User: The target is UPF0225 protein DVK44_30620, from Actinomycetes, and the binder is a nanobody.
Target sequence: MARRTSRTARTRTSARSAPGTAALTPTPPTAPAGPCPCGRGEPYGACCGRFHTGAAAAPTPELLMRSRYSAFALLDAPYLLRTWAPATRPARLDLDPGTRWTGLEILETTGGSAFHPAGTVTFRARFREGGRDGELLERSRFERYGGAWVYVDGTFPE
Starting binder sequence: QVQLQESGGGLVQAGGSLTLSCAVSGLTSSSYTMGWFRQAPGKEREFVAAISWGGGSTYYTDSVKGRFTISRDNAKNTVFLQMNSLKPEDTAVYYCAAGSPLFFSPVGAESGYYYWGQGTQVTVSS

In silico complex, binder last:
């Protein structure tokens, strides 16, 4: 059975400098109420939600990777695209709503300090899809673009 | 080491059928999406079809939709491309590829595929 995944971009609550007296741009409540999907034990809004709303940029490759994992789990394709290096960014990103992400473990990081232009994060992410459990093991590359960390690409580590 | 090995290519008359297979070995530490791509002479490699890790989702480029079917046998670590109603414009080297399940992009996103086979030739004669 062929199945097409599709997701329209969803706008999270705009906290940006609205002319300040009314919440005149109501945003549907799409954020999870509980712990952040990335597994740090903090509520979503205090964790990856800060990055998803644009209140802050992720200051390290590890935090960016965690925020992108949470975005995959929440089907937030616009966040994934805007945190992608332009040279490798796909024109469109269709996320599979049939994939349930169930855990994230950061295994190793390299580079990514304040003076490094690049860094990597190696992680393990557990999921269930098509009635089957799976585990992604990936080394992701990150670089600076315009002062912010962005995702470049990944490989399966040996 | 990771290896992807295509088989099943060959010469076939227009209107005929072929089944391509891709055996995956050495990729045991991670789950993966499987895709098929093809490259005709003088053209860029193009996406053909993809299947998710569990097989719950499949994607096809428009020119093969309804004629090609991707499937996988997880017990044998093998992916198949059943090609029916073949046309001369399907003539190409066909590549299988394994990539990250983190995103499932059916539209030509080669950057999501980390391992590639060496290809198998499919020739469709009129």
């Amino acid at each position: 059975m062929a199945r097409r995944t599709s997701r329209t971009a969803r706008t999270r609550t705009s906290a940006r400098s609205a002319p300040g007296t009314a919440a005149l741009t109501p945003t549907p409540p799409t954020a999870p109420a509980g712990p952040c999907p990335c597994g740090r034990g903090e509520p979503y809004g205090a964790c990856c939600g800060r990055f998803h709303t644009g209140a802050a940029a992720a200051p390290t490759p590890e935090l960016l990777m965690r925020s992108r994992y949470s975005a995959f789990a929440l089907l937030d394709a616009p966040y994934l695209l805007r945190t992608w290096a332009p040279a490798t960014r796909p024109a469109r990103l269709d996320l599979d709503p049939g994939t349930r992400w169930t855990g994230l473990e950061i295994l190793e990081t390299t580079g990514g300090s304040a003076f490094h232009p690049a860094g990597t994060v190696t992680f393990r992410a557990r999921f269930r899809e098509g009635g089957r459990d799976g585990e992604l093991l990936e080394r992701s590359r990150f670089e600076r673009y315009g002062g912010a960390w962005v995702y470049v690409d990944g490989t399966f580590p040996e | 080491q990771v290896q992807l090995q295509e088989s099943g290519g060959g010469l076939v008359q227009a209107g005929g059928s072929l089944t391509l297979s891709c055996a995956v070995s050495g990729l045991t530490s991670s789950s993966y999406t499987m895709g098929w791509f093809r490259q005709a002479p003088g053209k860029e490699r193009e996406f053909v079809a993809a299947i998710s890790w569990g097989g719950g989702s499949t994607y096809y480029t428009d020119s093969v939709k309804g004629r090609f079917t991707i499937s996988r046998d997880n017990a044998k670590n093998t992916v198949f491309l059943q090609m029916n109603s073949l046309k001369p414009e399907d003539t190409a080297v066909y590549y299988c590829a394994a990539g990250s399940p983190l995103f499932f992009s059916p539209v030509g996103a080669e950057s999501g595929y980390y391992y590639w086979g060496q290809g198998t030739q499919v020739t469709v004669s009129s």
Every structure and every binding effect discussed here is computed, not measured in a lab.

User: Start with S52H, numbering residues simply along each chain as shown. S52 is in CDR2. Is binding tighter or looser after this replacement?

Model: Looser, by a wide margin, in the prediction. In the starting design, which is the first reference, the side chain of S52 hydrogen-bonds to the target's E129. With H52 the model finds no dependable placement, so its new contacts can't be read. Histidine can also hydrogen-bond, so a fair inference is that its bulkier ring doesn't suit a spot that holds a small serine. The starting design remains the reference.

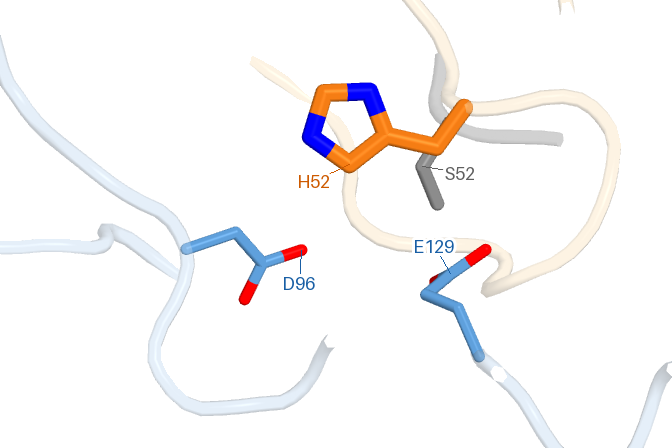
Close-up of S52H laid onto the earlier design's pose, with the old side chain in gray, the new one in orange and the target's D96 and E129 in blue. These views use one predicted model apiece and draw its polar contacts as dashes; only those that persist from model to model count as bonds in the text.

User: Next round: Y32T in CDR1 together with Y114W in CDR3. What is the expected outcome relative to the reference?

Model: Likely impaired, and severely. Y32 lies against the target's F156. Y114 does more: it hydrogen-bonds to E138 and rests against E138, G154, T155 and F156. Neither replacement gets a reliable placement. T32 gives up an aromatic ring beside F156, and W114 swaps tyrosine's hydroxyl for a larger ring system; either could plausibly hurt, and the pair can't say which matters more. The reference is unchanged.

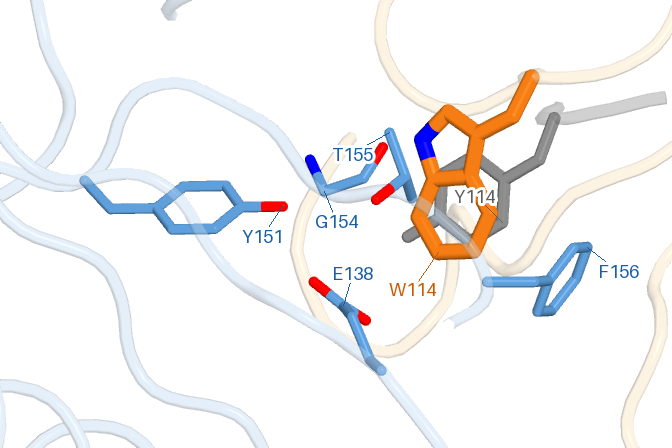
Close-up of Y114W beside the target's E138, Y151, G154, T155 and F156.

User: Now a single replacement in CDR3, L102S. Is it expected to improve, impair or maintain binding?

Model: It is predicted to impair binding, again by a large margin. L102 sits among the target's F72, W101 and L136, a greasy patch that suits leucine. The model can't place S102 with confidence. Serine is smaller and polar, so the likely reason is lost hydrophobic contact, and here no second edit clouds the comparison. L102 stays in the reference.

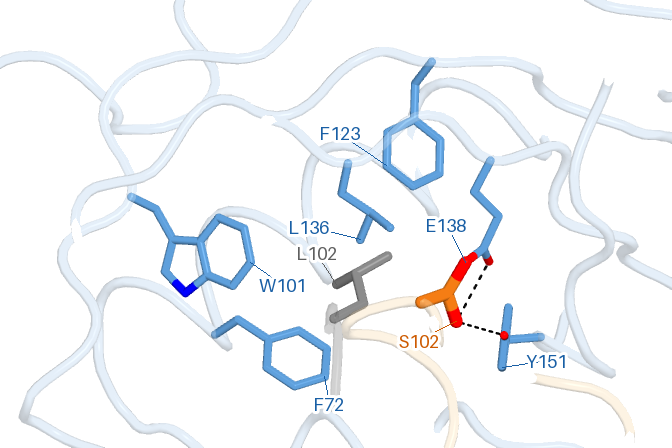
Close-up of L102S, with the target's F72, W101, F123, L136, E138 and Y151.

User: Consider S52D in CDR2 with S100Y in CDR3. Is the pair an upgrade over the reference?

Model: No, it's a predicted downgrade, and a large one. Both serines hydrogen-bond to acidic target residues through their side chains: S52 to E129 and S100 to E138. Neither new residue is placed convincingly. D52 would bring a negative charge towards the negative E129, which probably repels it, while Y100 is far bulkier than the serine it replaces. The two effects can't be separated, and neither edit is kept.

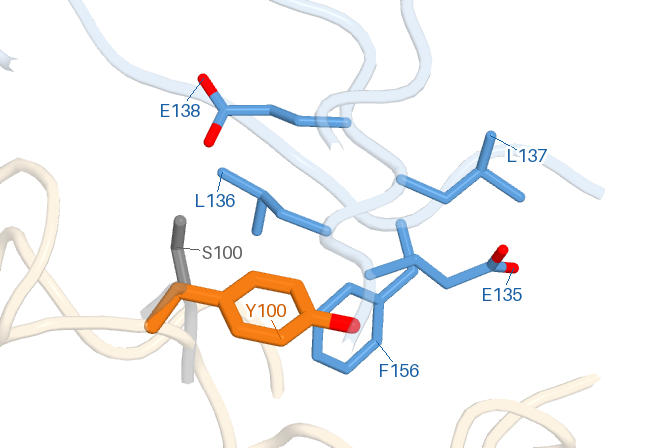
Close-up of S100Y near the target's E135, L136, L137, E138 and F156.

User: Two CDR2 replacements this time, S52T and S57F. Tighter or looser?

Model: Much looser, as modelled. S52 bonds to E129, and S57's side chain hydrogen-bonds to the target's D96. T52 keeps a hydroxyl and adds only a little bulk, whereas F57 has no side-chain group to bond with D96. That makes F57 the more obvious suspect, but only as an inference, since the edits came together and neither has a clear pose. The reference still has both serines.

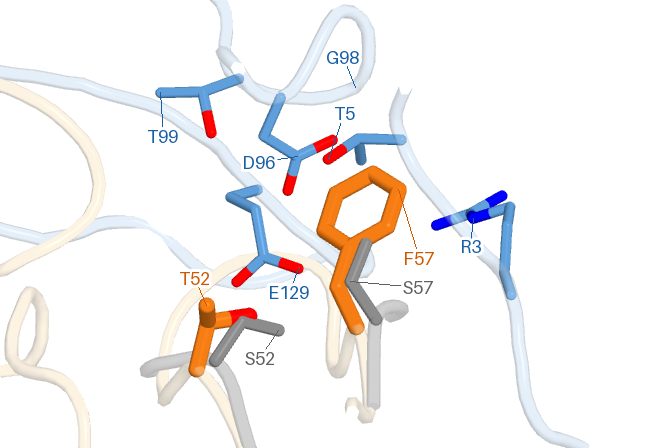
Close-up of S57F and S52T laid onto the earlier design's pose, with the target's R3, T5, D96, G98, T99 and E129.

User: Staying in CDR2, take W53V with Y59Q. What is the expected binding outcome against the reference?

Model: Likely impaired, to a large degree. W53 rests on the target's F127, its backbone hydrogen-bonds to E129, and its side chain hydrogen-bonds to the backbone of D133. Y59 only grazes D94. No trustworthy pose emerges for either replacement. Valine has neither the broad aromatic surface nor a polar group in its side chain, so W53V may well carry most of the damage, though the pairing leaves that unproven. The reference keeps W53 and Y59.

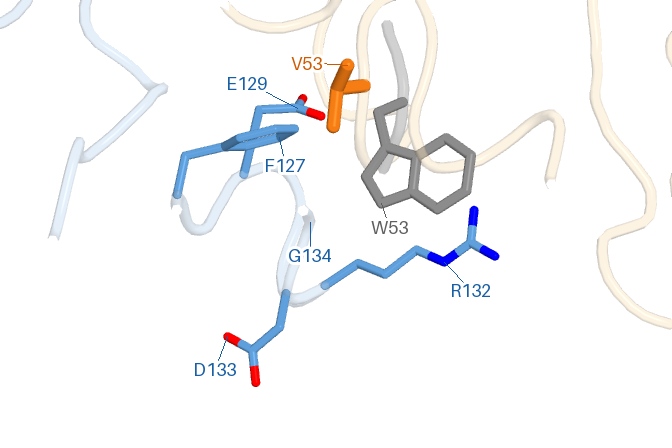
Close-up of W53V laid onto the earlier design's pose, with the target's F127, E129, R132, D133 and G134.

User: Then G54S with T58P, also in CDR2. Is the pair expected to improve, impair or maintain binding?

Model: It is expected to impair binding, strongly. G54 offers a backbone hydrogen bond to E129, while T58 has no lasting contact with the target. The model doesn't settle on a position for either new residue. Proline restricts the backbone and could disturb the loop even from a position that doesn't touch the target, but the contacts don't show whether S54 or P58 is to blame. Neither is carried forward.

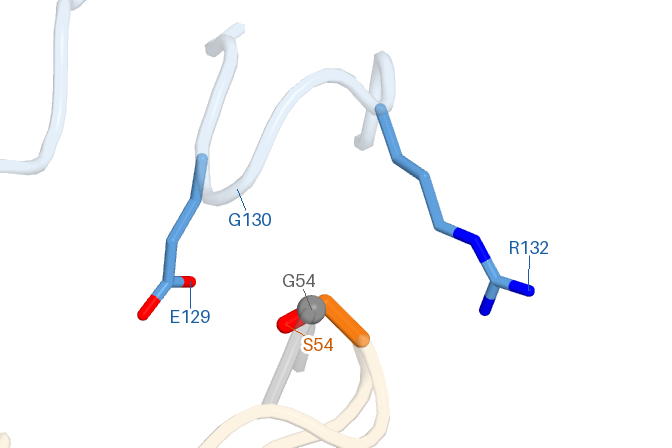
Close-up of G54S near the target's E129, G130 and R132.

User: G56S in CDR2 and V107H in CDR3 come next. Is this an upgrade over the reference?

Model: Yes, it's a predicted upgrade, and a plain one. G56 bonds to E129 through its backbone; S56 keeps that bond and adds another from its side chain. V107 has no steady contact, whereas H107 hydrogen-bonds to the target's R92 and lies against it. Nearby, P106 now touches D94. Extra polar contacts probably help at this charged edge, but the two replacements share the credit. Both enter the new reference.

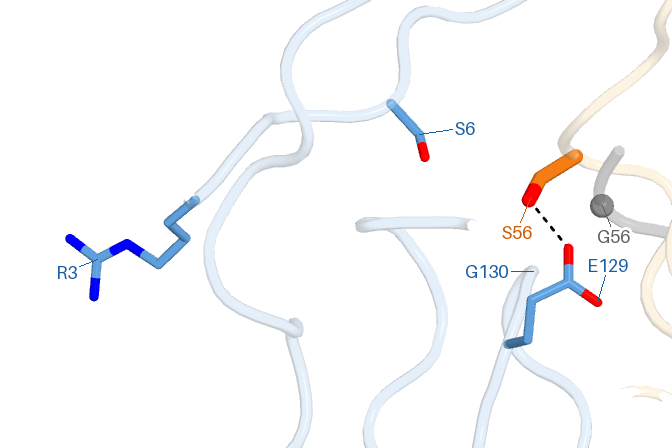
Close-up of G56S, with the target's R3, S6, E129 and G130.

User: From that reference, try S30P in CDR1. Tighter or looser?

Model: Tighter, by a clear step, in the prediction. S30's side chain hydrogen-bonds to the backbone of the target's L137 and touches L137 and F156. P30 gives that up and rests on E135 instead. Its neighbours fill in: T28 now hydrogen-bonds to the backbone of P157, and S29 to that of L137. Bonds from W53 and N74 to R132 disappear, but so does a close approach between the binder's R72 and R132, both positive. Less repulsion plus the new CDR1 bonds may explain the gain. P30 joins the reference.

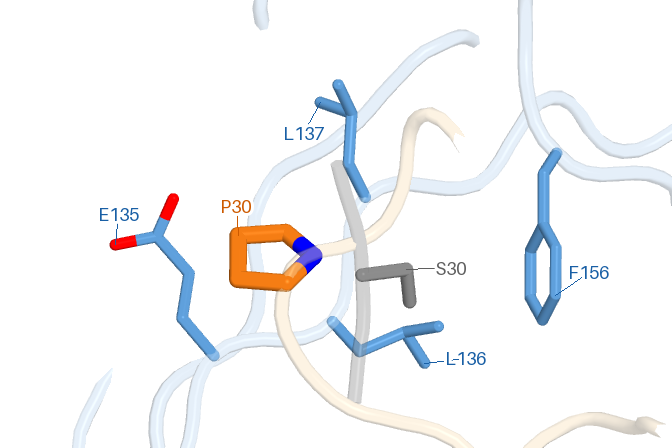
Close-up of S30P beside the target's E135, L136, L137 and F156.

User: Now T28I in CDR1 with P101E in CDR3. What outcome is expected relative to the reference?

Model: Likely comparable. I28 loses T28's hydrogen bond to the backbone of P157 and leans on E158. P101 sits against F127 and L136; E101 keeps F127, loses L136, and gains a hydrogen bond to the target's T99 as well as contact with W101. It also brings its negative charge close to E129. Gains and losses may roughly cancel, though the pair could hide opposing effects. With no predicted advantage, T28 and P101 stay.

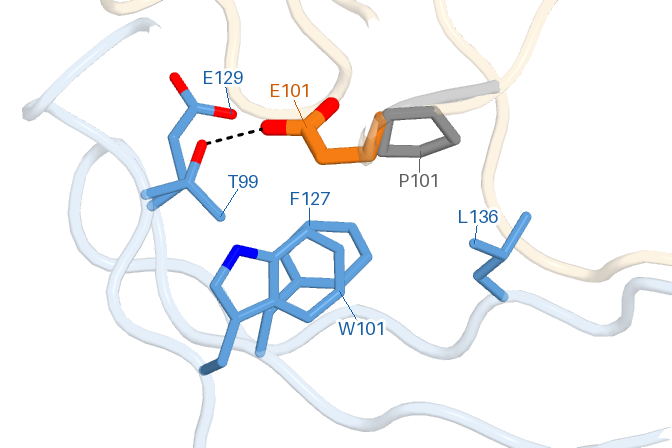
Close-up of P101E, with the target's T99, W101, F127, E129 and L136.

User: G54S returns, this time with Y115H in CDR3. Is the pair expected to improve, impair or maintain binding?

Model: The pair is predicted to improve binding, plainly. S54 keeps the backbone bond to E129, adds a side-chain bond to it, and touches E129 and R132. H115 still rests on F156, as Y115 does. Y59 gains a hydrogen bond to D96, while S57 loses its own and S56 loses its backbone bond to E129. The added bond from S54 is a reasonable explanation, but Y115H came with it. The earlier failure of G54S beside T58P therefore doesn't condemn S54, although the reference has also changed since then. S54 and H115 are both carried forward.

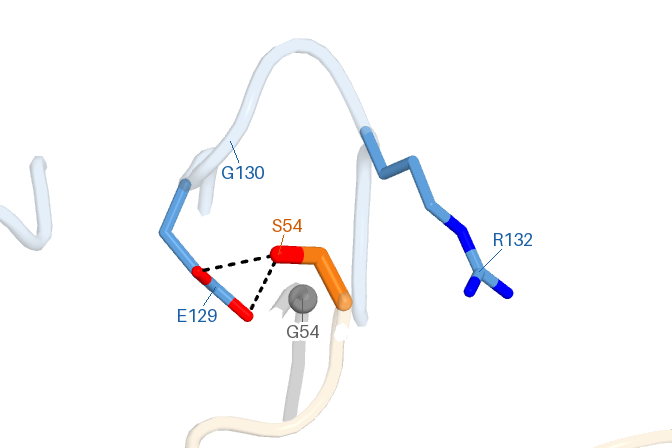
Close-up of G54S in the later design, with the target's E129, G130 and R132.

User: Back to L102, this time as L102Y. Is it an upgrade over the reference?

Model: No, it's a predicted downgrade, of plain size. Y102 keeps L102's contacts with F72, W101, F123 and L136 and even adds the target's Y69. Elsewhere, Y59 loses its hold on D96 and P101 its contact with W101. More contact at one position isn't a better fit overall: tyrosine's extra size and polar hydroxyl are probably unwelcome in this greasy pocket. The reference keeps L102.

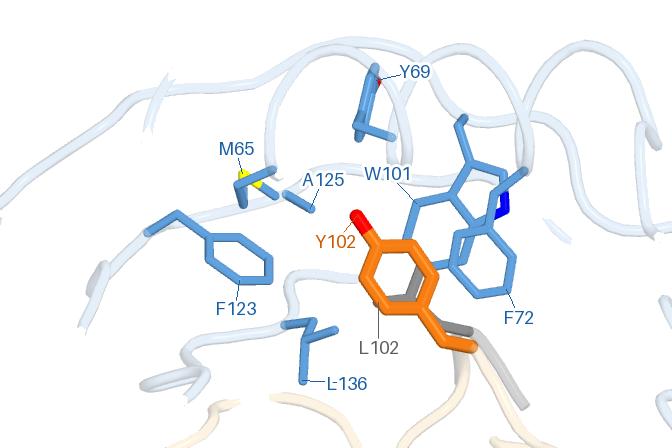
Close-up of L102Y among the target's M65, Y69, F72, W101, F123, A125 and L136.

User: S29V in CDR1 with Y114N in CDR3: tighter or looser?

Model: Far looser, as computed. S29's side chain bonds to the backbone of L137; V29 can't do this and merely brushes L137. N114 finds a hydrogen bond to the backbone of G154 but loses the one to E138, along with tyrosine's broad contact surface. The whole binder shifts, and W53 loses its backbone bond to E129. Both replacements remove useful contacts, so blame can't be divided. Neither is kept.

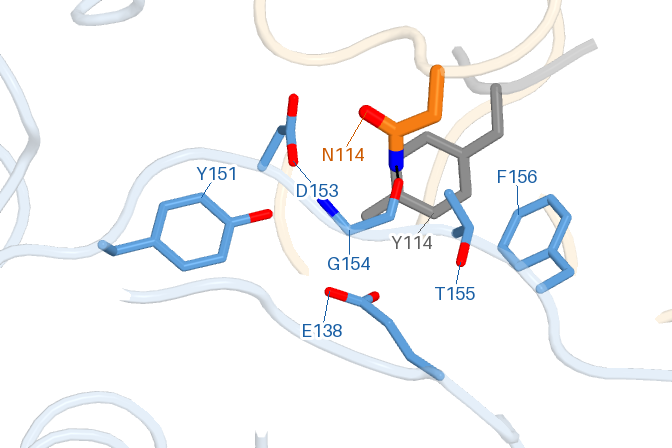
Close-up of Y114N, with the target's E138, Y151, D153, G154, T155 and F156.

User: Another CDR3 pair, A98K and Y114L. What is the expected outcome against the reference?

Model: Likely impaired, by a large margin. A98 only grazes F156, while Y114 has its bond to E138 and its contacts around F156. The model commits to no pose for the new residues. L114 lacks both the ring and the hydroxyl, and K98 puts a long, charged chain where a small residue sat. Either could be harmful. A98 and Y114 remain.

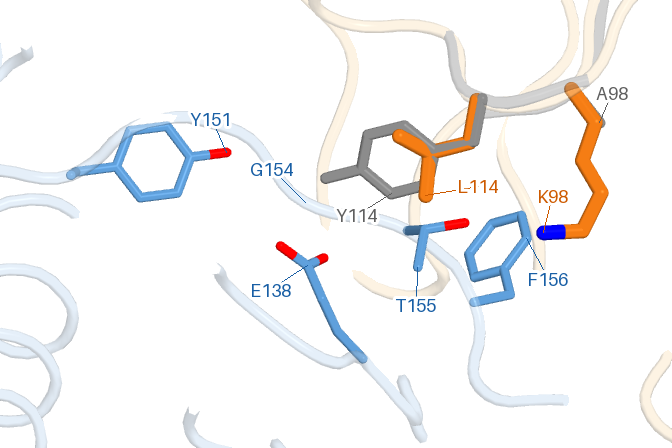
Close-up of Y114L and A98K laid onto the earlier design's pose, with the target's E138, Y151, G154, T155 and F156.

User: What about S56G with H107V, which restores the original residues at both positions? Is it expected to improve, impair or maintain binding?

Model: It is predicted to impair binding, heavily. In the reference, S56's side chain bonds to E129, while H107 bonds to D94 and rests on R92. G56 and V107 barely reach those residues, and S31 and Y59 lose contacts too. This supports the value of the S56 and H107 pair, probably through its polar bonds, but still doesn't say which contributes more. Both stay in the reference.

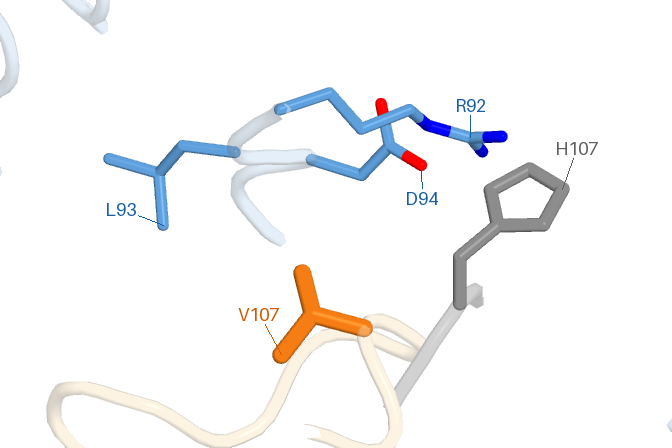
Close-up of H107V, with the target's R92, L93 and D94.

User: P101N and Y114F, both in CDR3. Is this an upgrade over the reference?

Model: No, it's a predicted downgrade, plain rather than drastic. F114 keeps every packing contact of Y114 and loses only the hydrogen bond to E138. N101 keeps W101 and F127 but loses L136. The missing hydroxyl and the more polar residue at 101 are both plausible causes. S31 and Y32 also lose contacts. P101 and Y114 are retained.

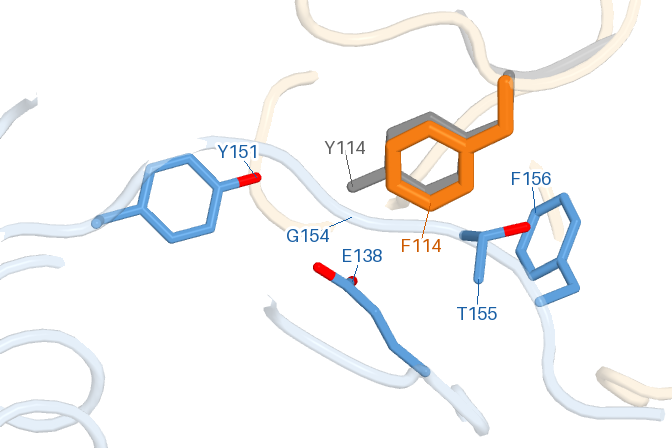
Close-up of Y114F, with the target's E138, Y151, G154, T155 and F156.

User: Take S54N alone, in CDR2: tighter or looser?

Model: Much looser, in the prediction. S54 has two bonds to E129, one from its backbone and one from its side chain, and touches R132. N54 barely meets either residue, and S52 loses its bond to E129 as well. Asparagine is also polar, so its larger size is the likelier problem. The reference keeps S54.

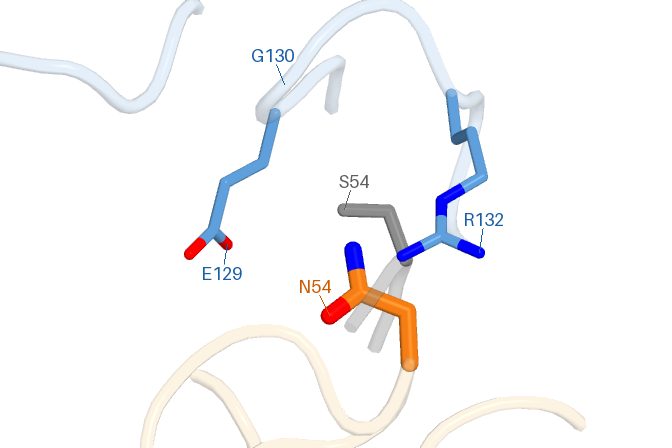
Close-up of S54N near the target's E129, G130 and R132.

User: Which design finishes as the best?

Model: The best is the starting nanobody with S30P, G54S, G56S, V107H and Y115H, predicted to be far better than the start.
Final binder sequence: QVQLQESGGGLVQAGGSLTLSCAVSGLTSPSYTMGWFRQAPGKEREFVAAISWSGSSTYYTDSVKGRFTISRDNAKNTVFLQMNSLKPEDTAVYYCAAGSPLFFSPHGAESGYYHWGQGTQVTVSS

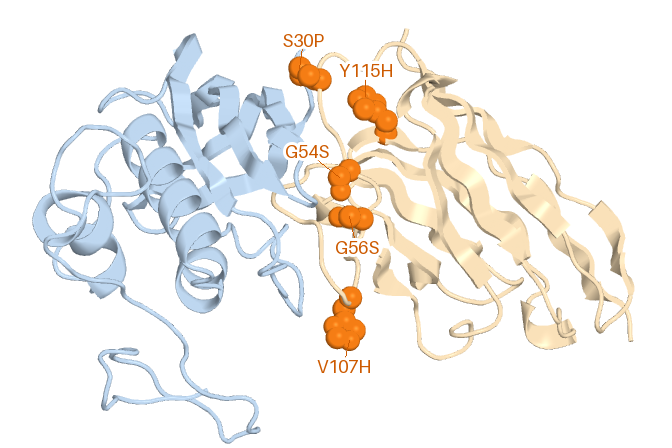
The whole final complex, with the target in pale blue, the binder in pale orange and the side chains that differ from the start as orange spheres.

User: What, then, does this target want from a binder?

Model: The predictions favor three kinds of contact. First, a greasy CDR3 tip: L102 belongs among F72, W101, F123 and L136, and both serine and tyrosine do worse there on their own. F103 beside it fills a neighbouring patch with F72, W84, L93 and Y151, though it is never tested.

Second, small hydroxyl side chains facing the target's acids: S52, S54 and S56 towards E129, and S100 towards E138. Histidine at 52 and asparagine at 54 fail alone, which argues against bulk. Added negative charge looks risky: S52D does badly and P101E brings no gain, but each was tested in a pair. H107 suits the D94 and R92 edge, with its credit shared with S56.

Third, a tyrosine at 114, which combines a ring near F156 with a hydrogen bond to E138. Tryptophan, asparagine, leucine and phenylalanine all do worse there, though always alongside another edit. W53 on F127 and S29 bonding to L137's backbone also look worth keeping, with the same caution. P30 is favored by a clean single comparison; H115 is compatible with the best design, but its own effect is unknown.